# Fitting a minibinder to a charged helix and a neighboring strand

How do you grip a surface where positive and negative charges crowd around a few nonpolar side chains? This site on a DUF1330 domain-containing protein from Alphaproteobacteria combines a helix rich in lysines and acidic residues with a strand and a short glycine loop. A binder has to cover the nonpolar parts while giving each polar group a partner or access to water.

Target sequence: MKGYWVCIYEKIHNEEKLKDYALKAKPAVEKFSGKFIIRGGKNRTNDGINSPRTVVVEFPDYNTAIECYDSKDYKEAHNILIGHAERHHQIVEGS

Starting minibinder, 84 residues: SNMSPLERRYRELQRRMSQLLPEAVDNLKDEAYFDRLLNEISALYPEAMAVWAESERQGGPELVDNDEWSVPEQMEYVMRKRAQ

Folding the sequences together gives this model.
């Protein structure tokens, strides 16, 4: 069973900081065999709080998705974003 | 994995470029090193596009890259940051 990051942004306060984060986040994710399957694509919010951006990353399994999030490389990337965007970031096991 | 050799090479090239771009951002003030990083990306990108094109010609699976912006656009962004 695959592991997934499901990340739904509520607000983006600084687009430049988001870009800096995204540049660093991609190699951090790929180091754990993560694959961006959704990354800011066209979207429509039907219910709940409007979201300008959704990111979904697929990992080989749930534990690998956890290890990536807790890794040094990802924490360094994530620190760039803290304070500059508001998002719901969830790690879930796939069917 | 049942990844083809062309898909494997494409992913290797994309992964290397993804590592080099943030390194360039982290070294904006080291002109010689920054230039070497961008030169490496500039050499890798045409190879990645050639591999992509060959994979398409052979009827292989679609080599999708879900980046919001292209490698040239990312390089432009990084160069703009240096000029600031």
């Amino acid at each position: 069973m695959k592991g997934y990051w499901v990340c739904i942004y509520e607000k983006i306060h600084n687009e430049e900081k988001l870009k800096d984060y995204a540049l660093k986040a991609k190699p951090a994710v790929e180091k754990f065999s993560g694959k961006f399957i959704i990354r800011g694509g066209k979207n429509r919010t039907n219910d709940g709080i409007n979201s300008p951006r959704t990111v979904v990353v697929e990992f080989p399994d749930y534990n690998t998705a956890i290890e990536c999030y807790d890794s040094k490389d990802y924490k360094e990337a994530h620190n760039i974003l803290i304070g500059h965007a508001e998002r719901h970031h969830q790690i879930v096991e796939g069917s | 994995s049942n990844m083809s050799p062309l898909e494997r090479r494409y992913r290797e090239l994309q992964r290397r470029m993804s590592q080099l771009l943030p390194e360039a951002v982290d070294n904006l003030k080291d002109e010689a090193y920054f230039d070497r990083l961008l030169n490496e990306i500039s050499a890798l990108y045409p190879e990645a596009m050639a591999v992509w094109a060959e994979s398409e010609r052979q009827g292989g699976p679609e080599l999708v890259d879900n980046d919001e912006w292209s490698v040239p656009e990312q390089m432009e962004y990084v160069m703009r940051k240096r000029a600031q």

All structures and binding outcomes here are predictions from modeled interfaces, not measurements. Each trial applied one edit to the best binder so far, called the baseline.

## 1. p.Asn66Met

The p.Asn66Met variant gave a large loss in predicted affinity. Asn66, in a binder loop, had hydrogen-bonded to the backbone of target Phe36. Methionine lacks asparagine's amide, which may explain why the binder could no longer be placed reliably.

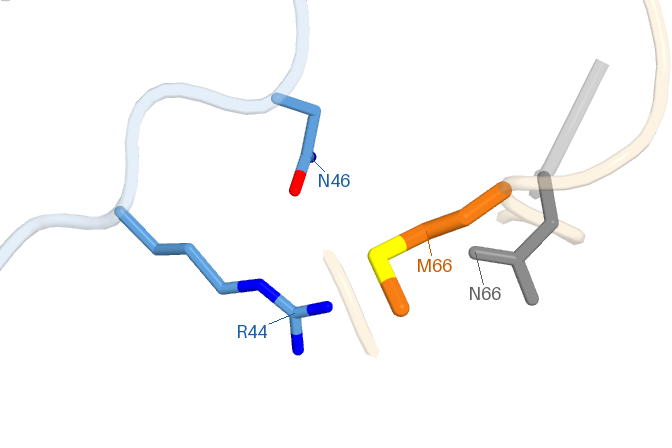
Close-up of p.Asn66Met with the old binder overlaid on the new pose, showing the old side chain in gray, the new one in orange and target Arg44 and Asn46 in blue. Throughout, dashed lines are the polar contacts of just the one model drawn; the text goes by what most predictions agree on, which may be fewer bonds.

## 2. p.Asn66Phe

In the model, p.Asn66Phe seemed to hurt binding badly. The position that had bonded to target Phe36 now held an aromatic ring, and the pose was again uncertain. Both replacements suggested a need for a compact polar side chain, and the starting design remained the baseline.

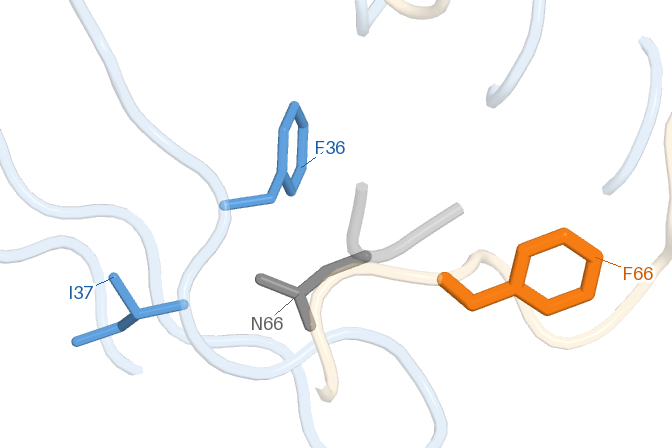
The p.Asn66Phe edit with target Phe36 and Ile37.

## 3. p.Val25Leu

Carrying p.Val25Leu, the binder improved on the baseline in predicted binding. Valine, in the binder's first helix, had only grazed target Leu23, whereas leucine packed against target Asp20. Its extra reach probably helped, although binder Lys81 also gained a salt bridge to target Glu16. The edit was kept.

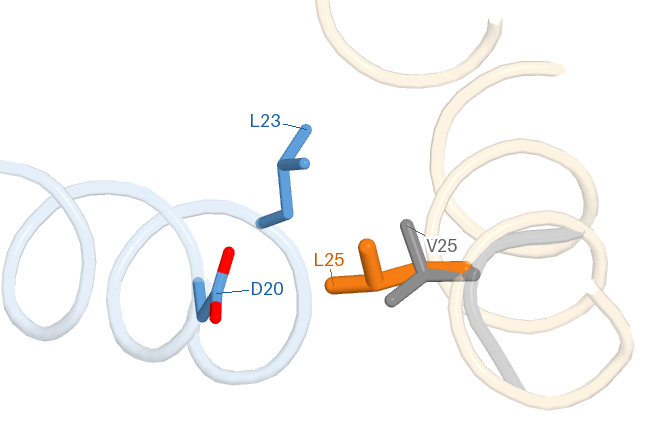
The p.Val25Leu edit with target Asp20 and Leu23.

## 4. p.Gln14Glu

With p.Gln14Glu present, modeled binding appeared enhanced. This first-helix glutamine had made little contact with target Lys26 and Glu30. Glutamate formed a salt bridge with Lys26, which apparently outweighed repulsion from nearby Glu30. Glu14 joined Leu25 in the baseline.

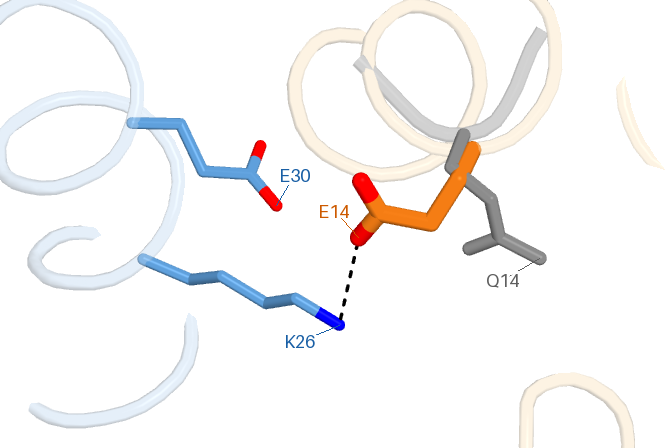
The p.Gln14Glu edit with target Lys26 and Glu30.

## 5. p.Gln84Lys

The p.Gln84Lys variant roughly matched the baseline in predicted affinity and was not kept. At the binder's C terminus, both side chains merely brushed target Glu16, so the added positive charge made no salt bridge.

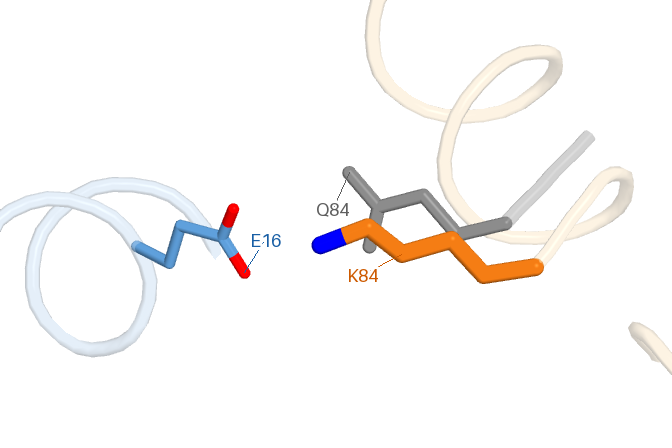
The p.Gln84Lys edit with target Glu16.

## 6. p.Val78Glu

By computation, p.Val78Glu seemed to hurt binding severely, and it was dropped. Val78, in the binder's third helix, had lightly touched target Leu23; with glutamate, no dependable pose emerged. Shielding a charge from water beside a nonpolar patch is costly, a plausible cause.

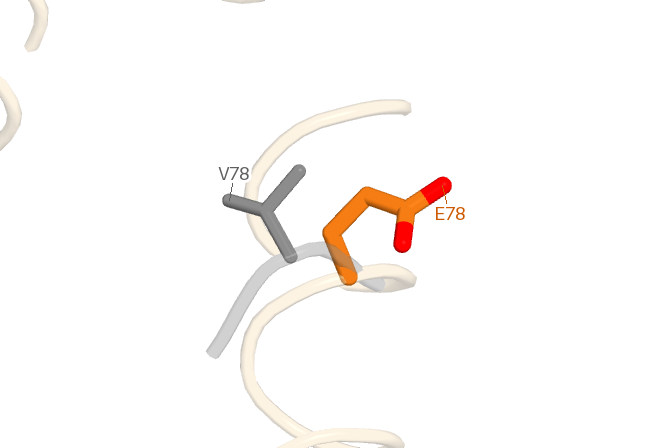
The p.Val78Glu edit, with the old binder overlaid on the new pose and no target residue close enough to draw.

## 7. p.Glu14Tyr

Carrying p.Glu14Tyr, the binder was predicted to bind less well than the baseline. Tyrosine gave up the salt bridge to target Lys26 and found no lasting contact of its own. Relieving the repulsion from target Glu30 apparently did not compensate, and Glu14 stayed.

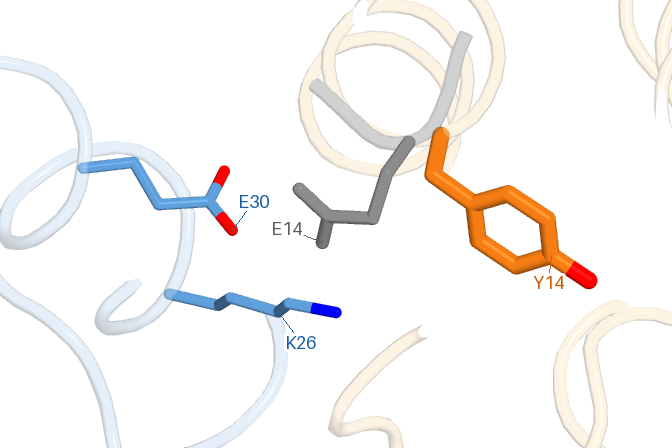
The p.Glu14Tyr edit with target Lys26 and Glu30.

## 8. p.Tyr77His

In the presence of p.Tyr77His, predicted binding was diminished. From the binder's third helix, Tyr77 had packed against target Lys19 and Leu23 and hydrogen-bonded to Asp20 and the Glu16 backbone. Histidine still bonded to both acidic residues and touched Lys19, but missed Leu23.

Binder Lys81 also lost its bridge to target Glu16. New packing by binder Leu21, Asn66 and Lys81 apparently could not offset these losses, so tyrosine was retained.

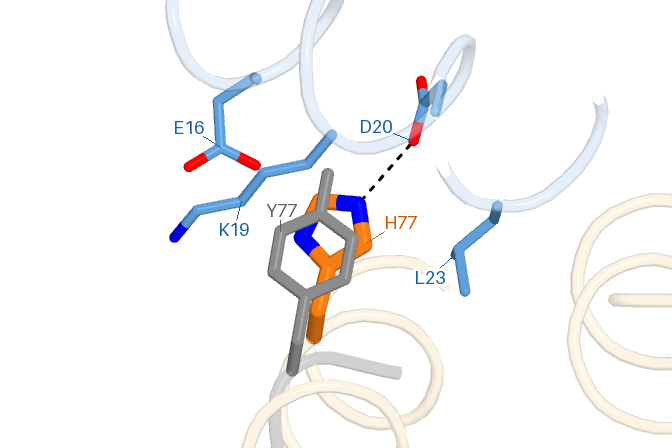
The p.Tyr77His edit with target Glu16, Lys19, Asp20 and Leu23.

## 9. p.Glu14Arg

The p.Glu14Arg variant lost predicted affinity and was set aside. Arginine replaced the salt bridge to target Lys26 with two positive charges close together. Glutamate had now outranked glutamine, tyrosine and arginine, consistent with Lys26 setting the charge preference here.

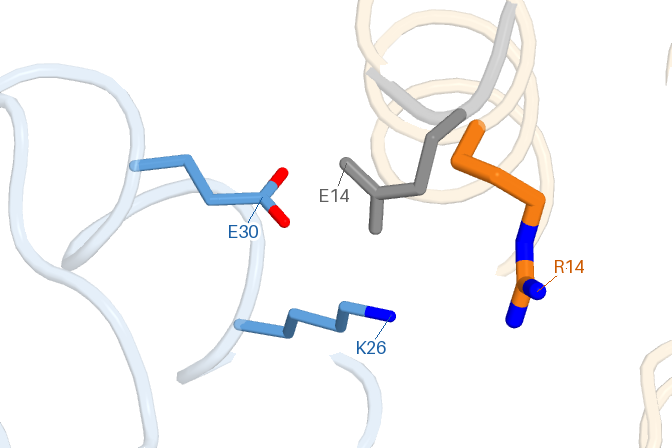
The p.Glu14Arg edit with target Lys26 and Glu30.

## 10. p.Glu73Pro

Modeling suggested that p.Glu73Pro hurt binding greatly, so the baseline stood. Neither residue made a stable target contact, yet the pose shifted. Direct contacts did not explain the result; proline, which cannot donate a backbone hydrogen bond, may have distorted the binder's third helix.

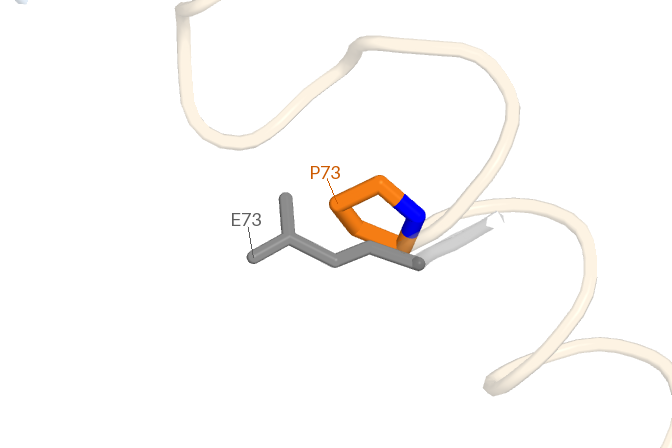
The p.Glu73Pro edit, with no target residue near enough to draw.

## 11. p.Glu68Ser

Carrying p.Glu68Ser, the binder was greatly improved over the baseline in predicted binding. The loop glutamate had formed a salt bridge with target Arg53. Serine instead paired backbone to backbone with target Arg39, hydrogen-bonded to the backbones of Arg39 and Gly40, and nestled against Gly40.

Binder Asn66 gained its own backbone bond to target Arg39, and binder Val64 packed against target Ile37. The smaller residue probably let the loop settle along the strand. Although binder Arg11 came near the like-charged target Lys35, Ser68 entered the baseline.

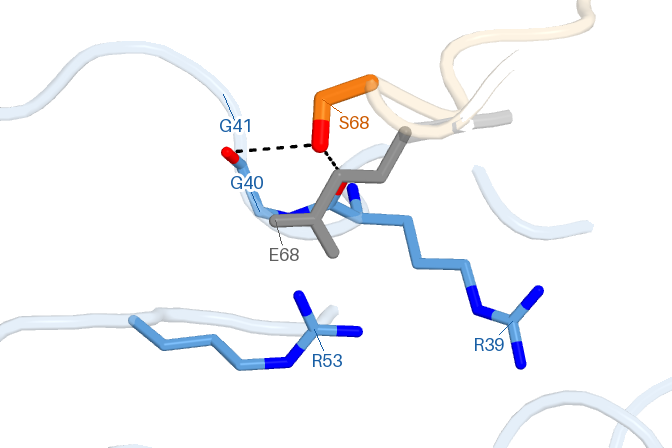
The p.Glu68Ser edit with target Arg39, Gly40, Gly41 and Arg53.

## 12. p.Trp69Gln

With p.Trp69Gln, modeled binding appeared sharply diminished. The loop tryptophan had covered target Lys19, Ala22 and Leu23, while glutamine scarcely reached Lys19. Binder Val64 also lost its packing, and Ser68 its backbone pairing with target Arg39. The broad ring may therefore have anchored the whole loop, and it was retained.

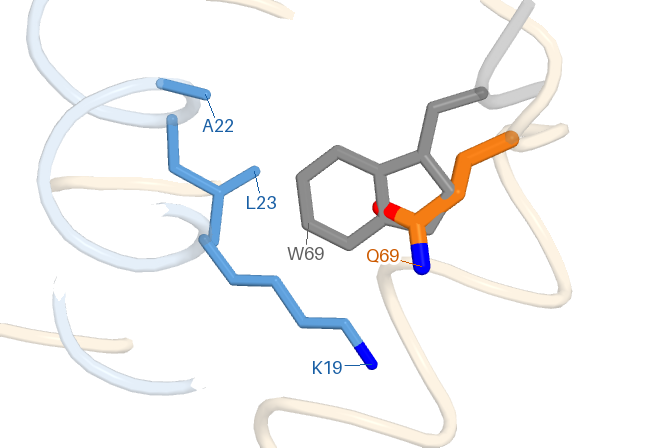
The p.Trp69Gln edit with target Lys19, Ala22 and Leu23.

## 13. p.Ser18Trp

The p.Ser18Trp variant brought a large loss in predicted affinity and was discarded. In the binder's first helix, serine had rested against target Lys26 and hydrogen-bonded to Glu30. Tryptophan packed against target Leu23 and Lys26 but lost that bond. Binder Leu21, Leu25 and Trp69 gained contacts while Arg15 and Val64 lost theirs, suggesting that the bulk forced a poorer overall fit.

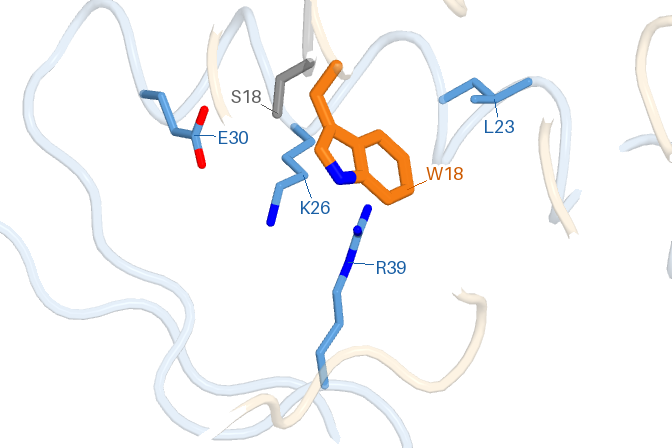
The p.Ser18Trp edit with target Leu23, Lys26, Glu30 and Arg39.

## 14. p.Arg15His

In the model, p.Arg15His seemed about neutral for binding. The first-helix arginine had leaned on target Glu30. Histidine kept that contact, added a hydrogen bond to it and reached target Pro27, but binder Trp69 lost its packing against target Ala22. The changes may have canceled out, and Arg15 stayed.

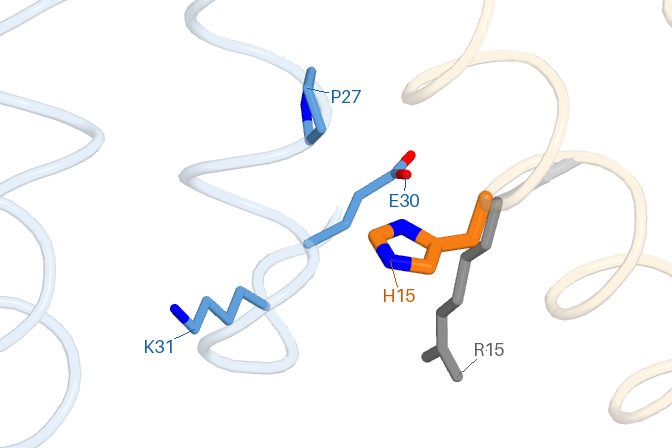
The p.Arg15His edit with target Pro27, Glu30 and Lys31.

## 15. p.Gln19Val

Carrying p.Gln19Val, the binder fell far below the baseline in predicted binding, and the edit was dropped. Glutamine had only skimmed target Pro27, and valine made no persistent contact, too small a difference to explain the result.

Along the same first helix, binder Arg15 and Ser18 lost packing while Leu21 and Leu25 gained it against target Leu23. Valine, branched close to the backbone and a poorer helix former, may have disturbed how this helix sat.

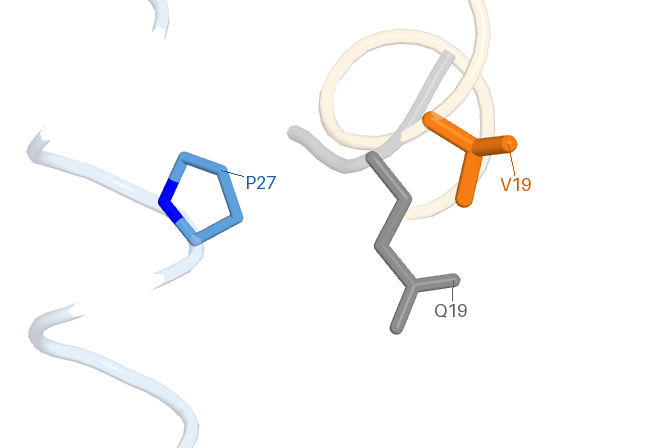
The p.Gln19Val edit with target Pro27.

## 16. p.Val78Leu

In the presence of p.Val78Leu, predicted binding appeared essentially unaffected, leaving the baseline in place. Leucine packed against target Leu23 more fully than valine had, and binder Leu25 gained contacts with target Leu23 and Lys24, but binder Arg15 and Val64 lost their packing. Together with the glutamate result, this suggested that staying nonpolar mattered more than extra size.

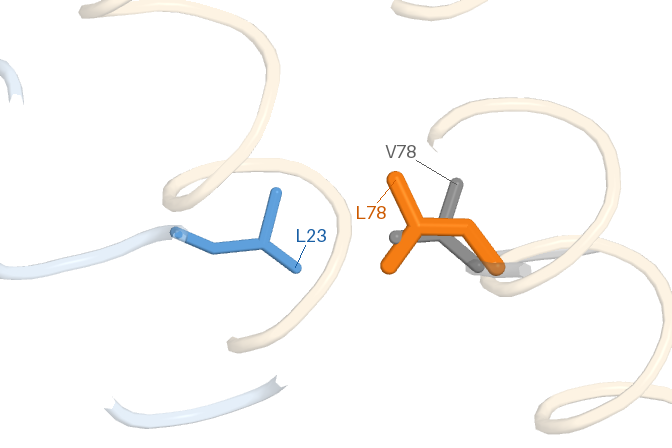
The p.Val78Leu edit with target Leu23.

## What this target wants from a binder

The best design carried p.Gln14Glu/p.Val25Leu/p.Glu68Ser. It ranked far above the start in predicted binding, and its interface was modeled with confidence.

Final sequence: SNMSPLERRYRELERRMSQLLPEALDNLKDEAYFDRLLNEISALYPEAMAVWAESERQGGPELVDNDSWSVPEQMEYVMRKRAQ

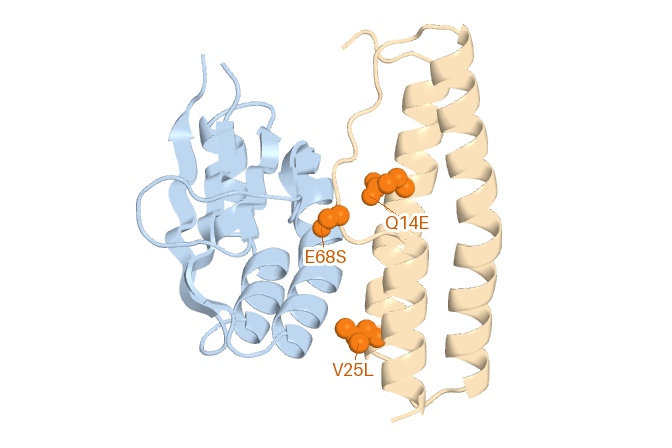
The whole final complex, with the target in pale blue, the binder in pale orange and the side chains that differ from the start as orange spheres.

Along the target's strand and glycine loop, the predictions favored a close-fitting binder loop that bonds to the backbone of Ile37, Arg39 and Gly40. Compact polar side chains suited this job, as binder Asn66 and Ser68 showed. Between them, Asp67 formed salt bridges with target Lys26 and Arg39, though it was never varied.

On the target's helix, they favored large aromatics, binder Trp69 and Tyr77, over target Lys19 and Leu23. Supporting these were leucine at binder position 25 and a nonpolar residue at 78. Near target Lys26 and Glu30, the preferred binder residues were an acidic Glu14 and a small, hydrogen-bonding Ser18. Binder positions 15 and 84 each tolerated the one alternative tried.

The predictions argued against large nonpolar residues at binder position 66, smaller polar ones at 69 and 77, bulk at 18, positive charge at 14 and negative charge at 78. They also disfavored proline at 73 and valine at 19, poor helix formers at positions that had little or no contact with the target.